# Side-chain changes in a nanobody against a bacterial ACT domain-containing protein

The target is a bacterial ACT domain-containing protein: MYYKINRVDYFYTTVKDQPGEAYKLLSALADLGVNLLAFNAIPLGAAGAQMSLFPEDPSLLTSIAKQAGIPLEGPNPALLIQGDDKIGVLAEIHEKLYAADINVYSANCVTTGKGTFGYLVYLRPDEYDKALSALGI

The starting nanobody, numbered sequentially rather than by an antibody scheme: EVQLVESGGGLVQPGGSLRLSCTASGMIYDILAMGWYRQAPGNQRELAATIFKRGIEMYADSVKGRFTISRDKNTVYLQMNSLKPEDTAVYYCHLMTRDSSGKLLDYWGQGTQVTVSS

Predicted structure:
Amino acid sequence: MYYKINRVDYFYTTVKDQPGEAYKLLSALADLGVNLLAFNAIPLGAAGAQMSLFPEDPSLLTSIAKQAGIPLEGPNPALLIQGDDKIGVLAEIHEKLYAADINVYSANCVTTGKGTFGYLVYLRPDEYDKALSALGI
Amino acid sequence: EVQLVESGGGLVQPGGSLRLSCTASGMIYDILAMGWYRQAPGNQRELAATIFKRGIEMYADSVKGRFTISRDKNTVYLQMNSLKPEDTAVYYCHLMTRDSSGKLLDYWGQGTQVTVSS
């Protein structure tokens, strides 16, 4: 079973829960040359939607956001796990985290459709180093 | 050498309107964004409005519906309507660009005073 594990940082901002708000943010970031490894949006009801940005280059994102007046909260740690999409790979990863008494706050996994996967695992900041050790990093 | 020249500030009564303009000159490789920031005395400089390369507009919540940003080539405009005393500030033009190596650069104007007072 071959997969690699990288620490990634994410930043979030809240936008109004209205059509086009995510498009506006993502378009501005693309115009400024920000490449994202992942993106998600979580509805917060009346408070709007929380958009999480996982930049390839966190320093570039934060510098551009400050210059463009885009409010960002972060950095926040997460794990990006990528590898061969074999049966049981997610269970194996979580078995190691469970054995280390690590609570996964949230997670998303997607396939490429070509035999590989990307798995984004959210952890509490004080458990990040413990999780890396449990996964053999 | 890149220079930003602002105009259009002044004194106006509450409810009035002003139109700011700013022209960027010099060697500009690629305009990524142009916008307006403002700074009231004793406060931090804050975004009022930005327009990006593809025409996407972003506004501070405090000015949405009252201010309109637009750009024609190297000139950015800010139409300010229904002005309030809390809009009183120095307004700075901002340009975000890249050099030929892809490094992000930003430039600021000298500022133009807007005063909203009865």

All structures and binding outcomes here are computed predictions, and none comes from an experiment.

## CDR2 against the target's helices and loops

What does R54Y do in the binder's CDR2?

Prediction: The variant ranks better and becomes the baseline. R54 forms a salt bridge with target D31, whereas Y54 lies against Y23 and S27 on the same helix. Elsewhere, binder L47 gains target P71, binder I56 gains target V15, and binder L32 and M96 leave target L32, the former for D31. The benefit may come from this broader resettling as much as from the ring.

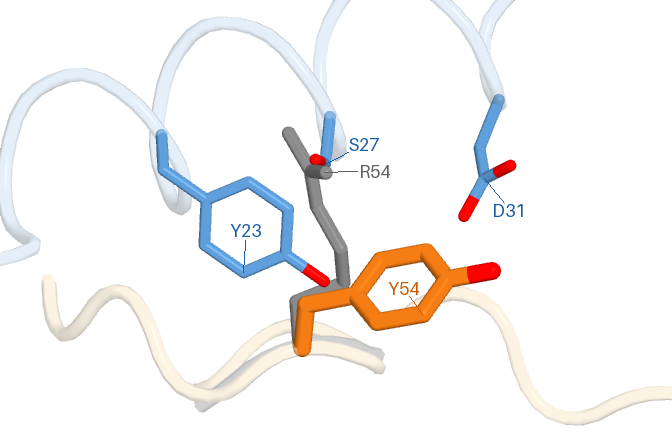
R54Y near target Y23, S27 and D31, with the old binder laid onto the new pose (old side chain gray, new orange, target residues blue). In every panel, a dashed line is a polar contact in that particular model; only those that persist from model to model count as bonds in the text.

How does I56M compare with this baseline?

Prediction: It is inferior by the score. Both side chains touch target K24 and L25, but methionine trades V15 for I70. A branched, less flexible side chain may fit this patch more snugly.

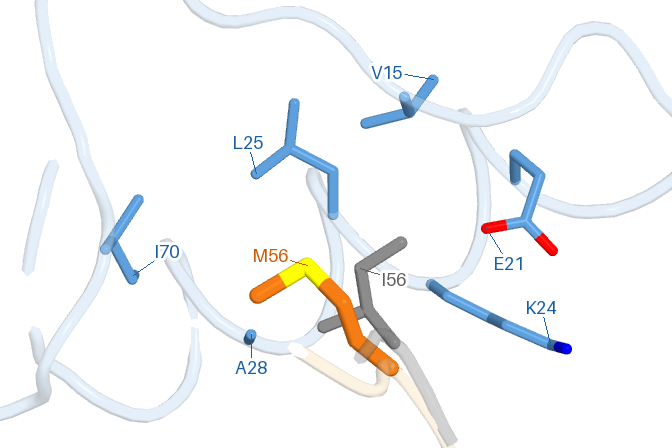
I56M among target V15, K24, L25 and I70.

What follows from M58W, two residues along?

Prediction: The change is predicted to be strongly deleterious. Tryptophan keeps methionine's contacts with target I70 and P71 and adds L25, but binder L47 loses P71. The bulky ring probably disturbs the neighboring packing.

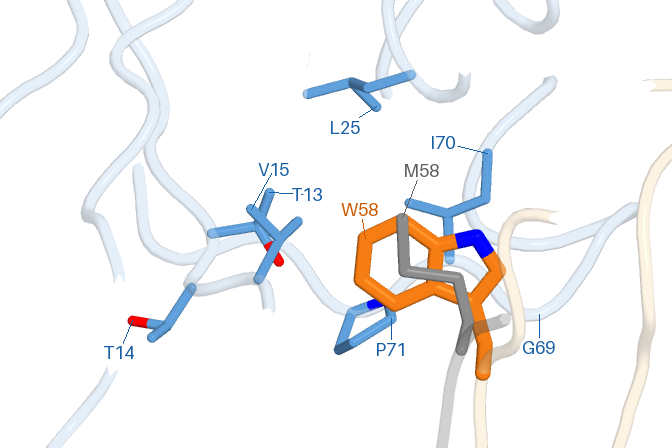
M58W beside target L25, I70 and P71.

How does the binder respond to the hydroxyl added by F52Y?

Prediction: It ranks far worse. F52 sits against target A28, A68 and I70, all nonpolar, while the variant cannot be placed reliably. A plausible cause is the cost of burying a hydroxyl without a hydrogen-bond partner.

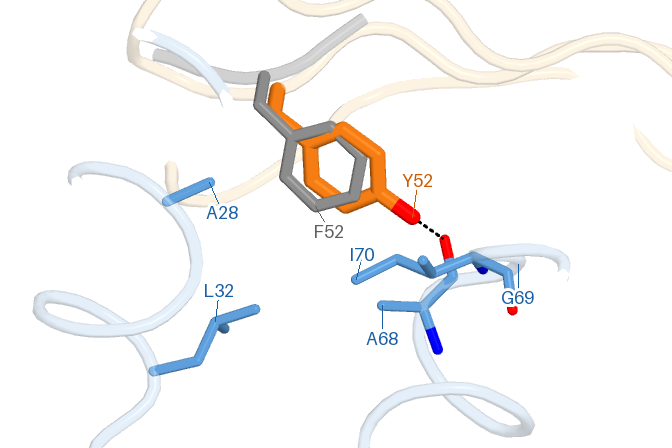
F52Y with target A28, A68 and I70.

## CDR3 and CDR2 around target Q67 and D31

What is the effect of M96L in the binder's CDR3?

Prediction: The change is predicted to be beneficial, and it joins Y54 in the baseline. Either residue touches target Q67 and A68, so the contacts do not explain the gain.

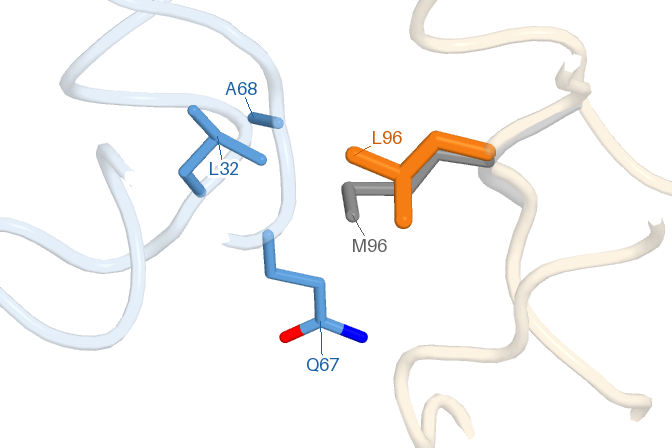
M96L next to target L32, Q67 and A68.

What happens when Y54L replaces the ring with an aliphatic side chain?

Prediction: This is predicted to be severely damaging. Y54 rests on target Y23 and S27, and with leucine no dependable binding arrangement emerges. Leucine may sit poorly on the helix given its present neighbors in the binder.

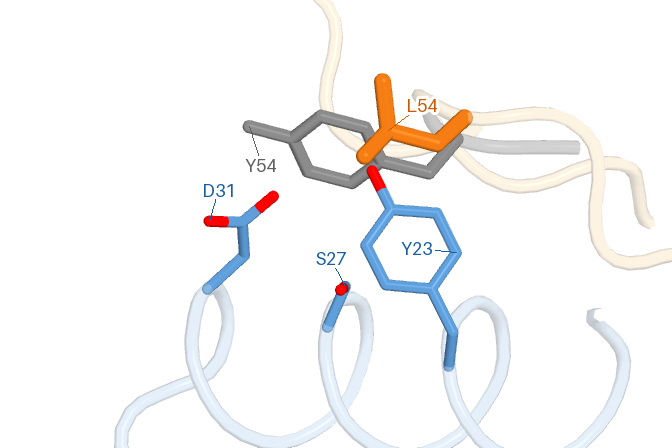
Y54L laid onto the baseline pose, near target Y23, S27 and D31.

How does R98K, which keeps the positive charge, fare?

Prediction: It is predicted to be neutral, and R98 stays. Arginine and lysine both hydrogen-bond to the backbone of target D31, which suggests that arginine's larger charged group is not required.

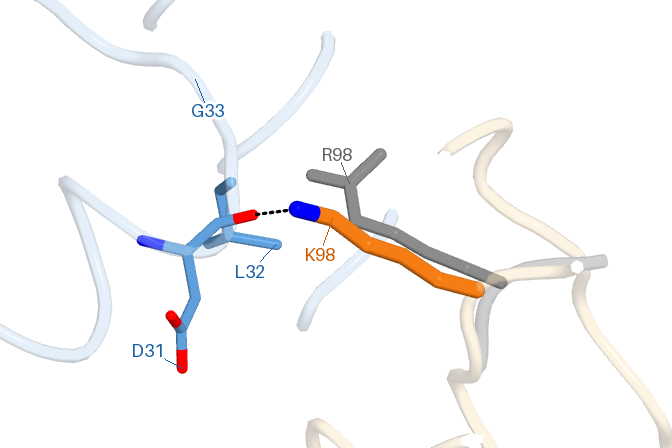
R98K beside target D31, L32 and G33.

Where does Y54T, with its small polar side chain, rank?

Prediction: It ranks about level with the baseline, which keeps Y54. Threonine gives up target Y23, retains S27, touches K24 and A28, and hydrogen-bonds to the K24 backbone. Target D31 loses binder L32 but gains a salt bridge with binder K53, and binder D61 no longer lies near the like-charged target E73. These gains and losses appear to cancel.

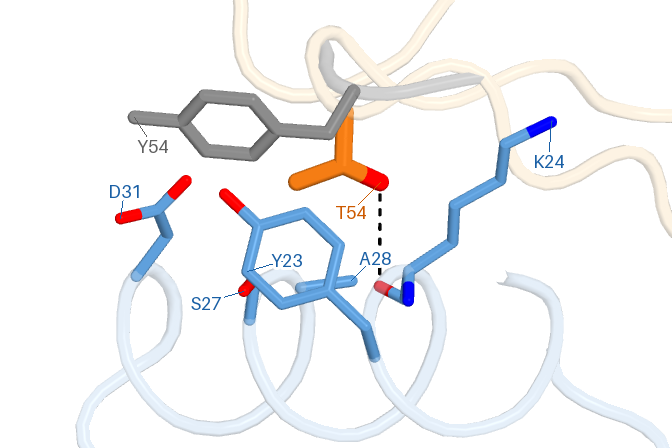
Y54T with target Y23, K24, S27, A28 and D31.

What comes of combining two earlier changes as Y54L/R98K?

Prediction: The pair is far inferior by the score. The binder adopts a different pose, in which position 54 leaves target Y23 and S27 to touch D31 and form a backbone hydrogen bond with it. Position 98 moves from target D31 to L60. The single variants point to Y54L as the likelier cause.

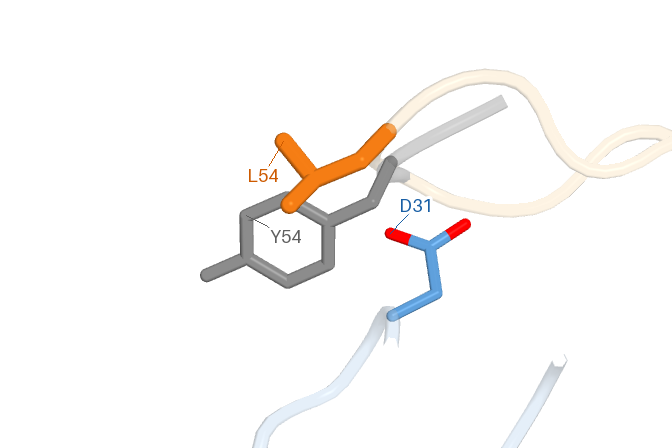
Y54L from this pair beside target D31, with the old binder laid onto the new pose.

## CDR2 over target K24, L25 and I70

What does an amide do at binder position 56, in I56Q?

Prediction: The variant ranks worse. Glutamine keeps target K24 but loses V15 and L25, although binder L104 gains target I64. A polar tip seems a poor partner for those two hydrophobic residues.

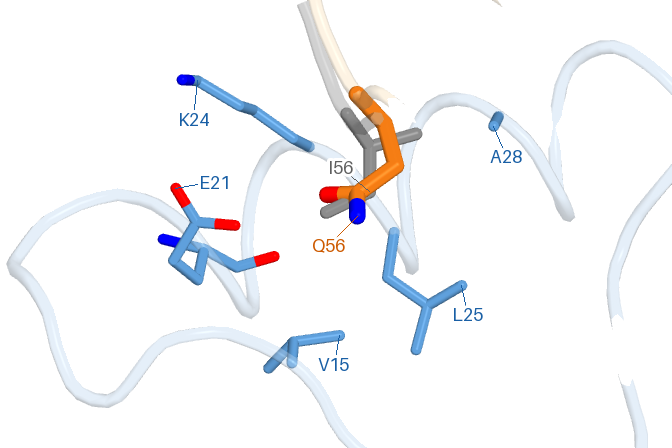
I56Q among target V15, K24 and L25.

And what does a carboxylate do there, in I56E?

Prediction: It is predicted to be highly deleterious. Isoleucine covers target V15, K24 and L25, while the glutamate variant has no trustworthy pose. K24 might look like a salt-bridge partner, but placing a charge against V15 and L25 probably costs more than such a bridge could return.

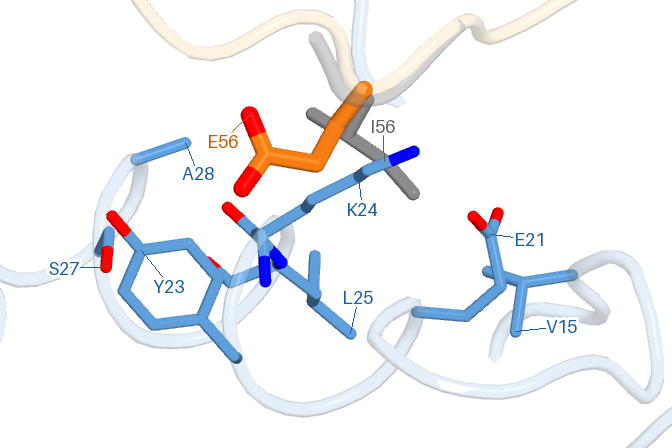
I56E laid onto the baseline pose, near target V15, E21, K24 and L25.

How does M58A affect the design?

Prediction: The design ranks far worse. Methionine reaches target I70 and P71, and with alanine the binder's placement becomes uncertain. Since tryptophan also fares badly, the site seems to call for an intermediate size.

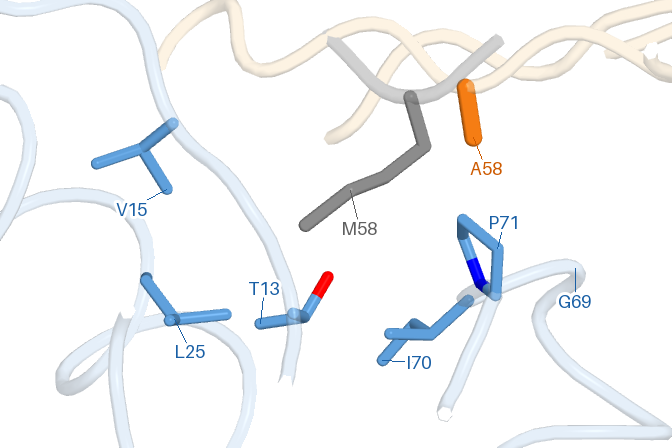
M58A with target I70 and P71.

What results from Y54L/I56L?

Prediction: This variant is superior by the score, and both changes enter the baseline. L54 keeps target Y23 but not S27, L56 keeps target K24 and L25 but not V15, and binder K53 gains a salt bridge with target D31.

Y54L is damaging while position 56 is isoleucine, so the two positions appear coupled, perhaps through how the loop sits on the helix. I56L is not tried alone, so neither change can take sole credit. The salt bridge is not a full explanation either, since it also appears with the neutral Y54T.

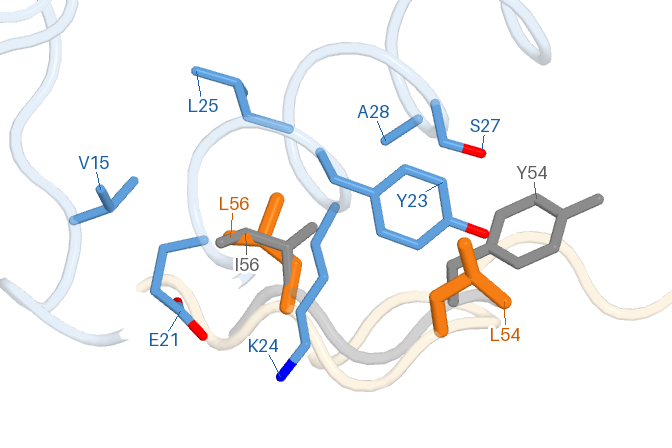
Y54L/I56L along target V15, Y23, K24, L25 and S27.

## Binder position 50 and the CDR3 loop

How does T50L/L56Q compare with the updated baseline?

Prediction: The pair is predicted to be very damaging. T50 only grazes target A68 and G69, and L56 rests on target K24 and L25, but the variant settles into no convincing pose. Glutamine is already unfavorable at 56 in an earlier baseline, and leucine may crowd position 50, though their shares cannot be separated.

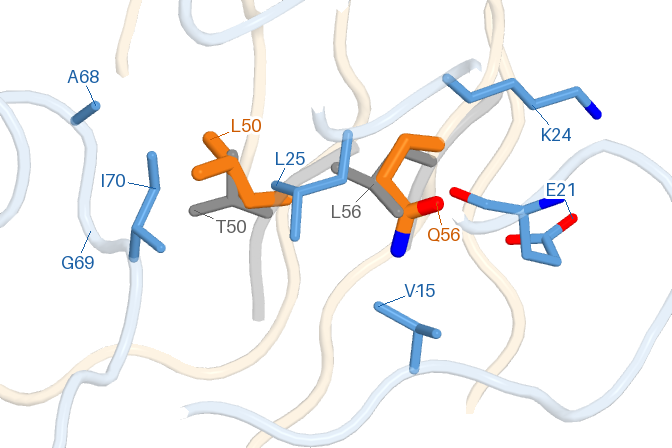
T50L/L56Q near target K24, L25, A68 and G69.

What does the positive charge of S100R do in CDR3?

Prediction: It is predicted to be tolerated, with no clear gain, and S100 stays. Neither residue makes lasting contact with the target, which probably explains the indifference.

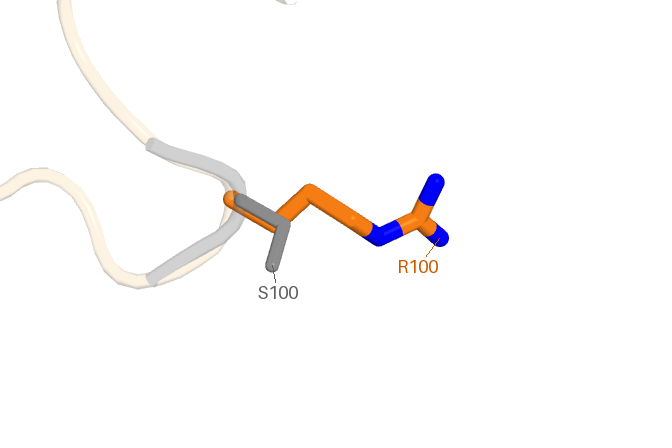
S100R, with no target residue close enough to be drawn.

What is the outcome of T50Q/L96G?

Prediction: It ranks far below the baseline. T50 lightly brushes target A68 and G69, and L96 lies against target Q67 and A68, whereas the variant cannot be positioned with confidence. Glycine removes a packing side chain and may loosen CDR3, while glutamine adds polar bulk. Either or both could be responsible.

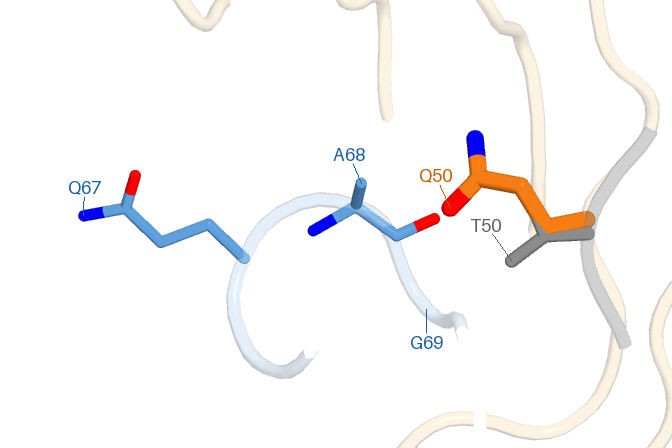
T50Q from this pair beside target Q67, A68 and G69.

## What the target wants from a binder

The best design carries R54L/I56L/M96L and ranks far better than the start, with moderate confidence in its predicted interface.

Its sequence: EVQLVESGGGLVQPGGSLRLSCTASGMIYDILAMGWYRQAPGNQRELAATIFKLGLEMYADSVKGRFTISRDKNTVYLQMNSLKPEDTAVYYCHLLTRDSSGKLLDYWGQGTQVTVSS

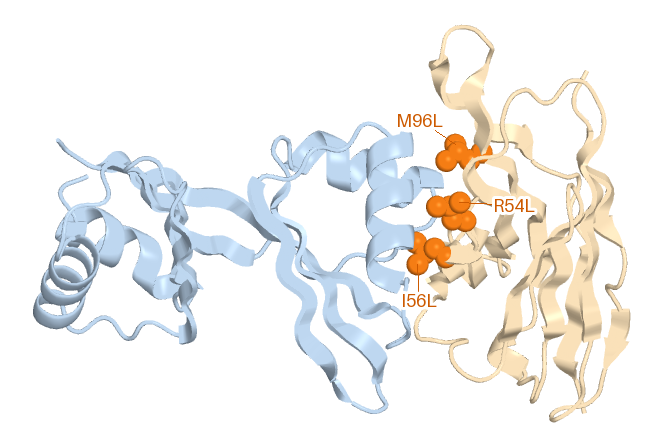
The whole complex, with the target pale blue, the binder pale orange and the side chains of R54L/I56L/M96L as orange spheres.

The predictions favor a hydrophobic CDR2 surface of closely matched shape. That means phenylalanine at 52 against target A28, A68 and I70, a branched aliphatic residue at 56 against target K24 and L25, and methionine at 58 against target I70 and P71. Binder position 54 depends on its neighbor: tyrosine or threonine serves alongside I56, while leucine is favored only alongside L56. In CDR3, leucine is preferred to methionine at 96, over target Q67 and A68.

Polar contacts surround this modelled core. Binder K53 and R98 engage target D31, with lysine also acceptable at 98. Binder Y37 and D106 hydrogen-bond to target Q67, and binder E57 pairs with target K16, though no variant tests these three positions.

The predictions disfavor a hydroxyl on the ring at 52, methionine, glutamine or glutamate at 56, and a very large or very small side chain at 58. Larger residues at 50 and glycine at 96 are suspect, but appear only in paired changes. Added positive charge at 100, away from the target, brings no predicted benefit.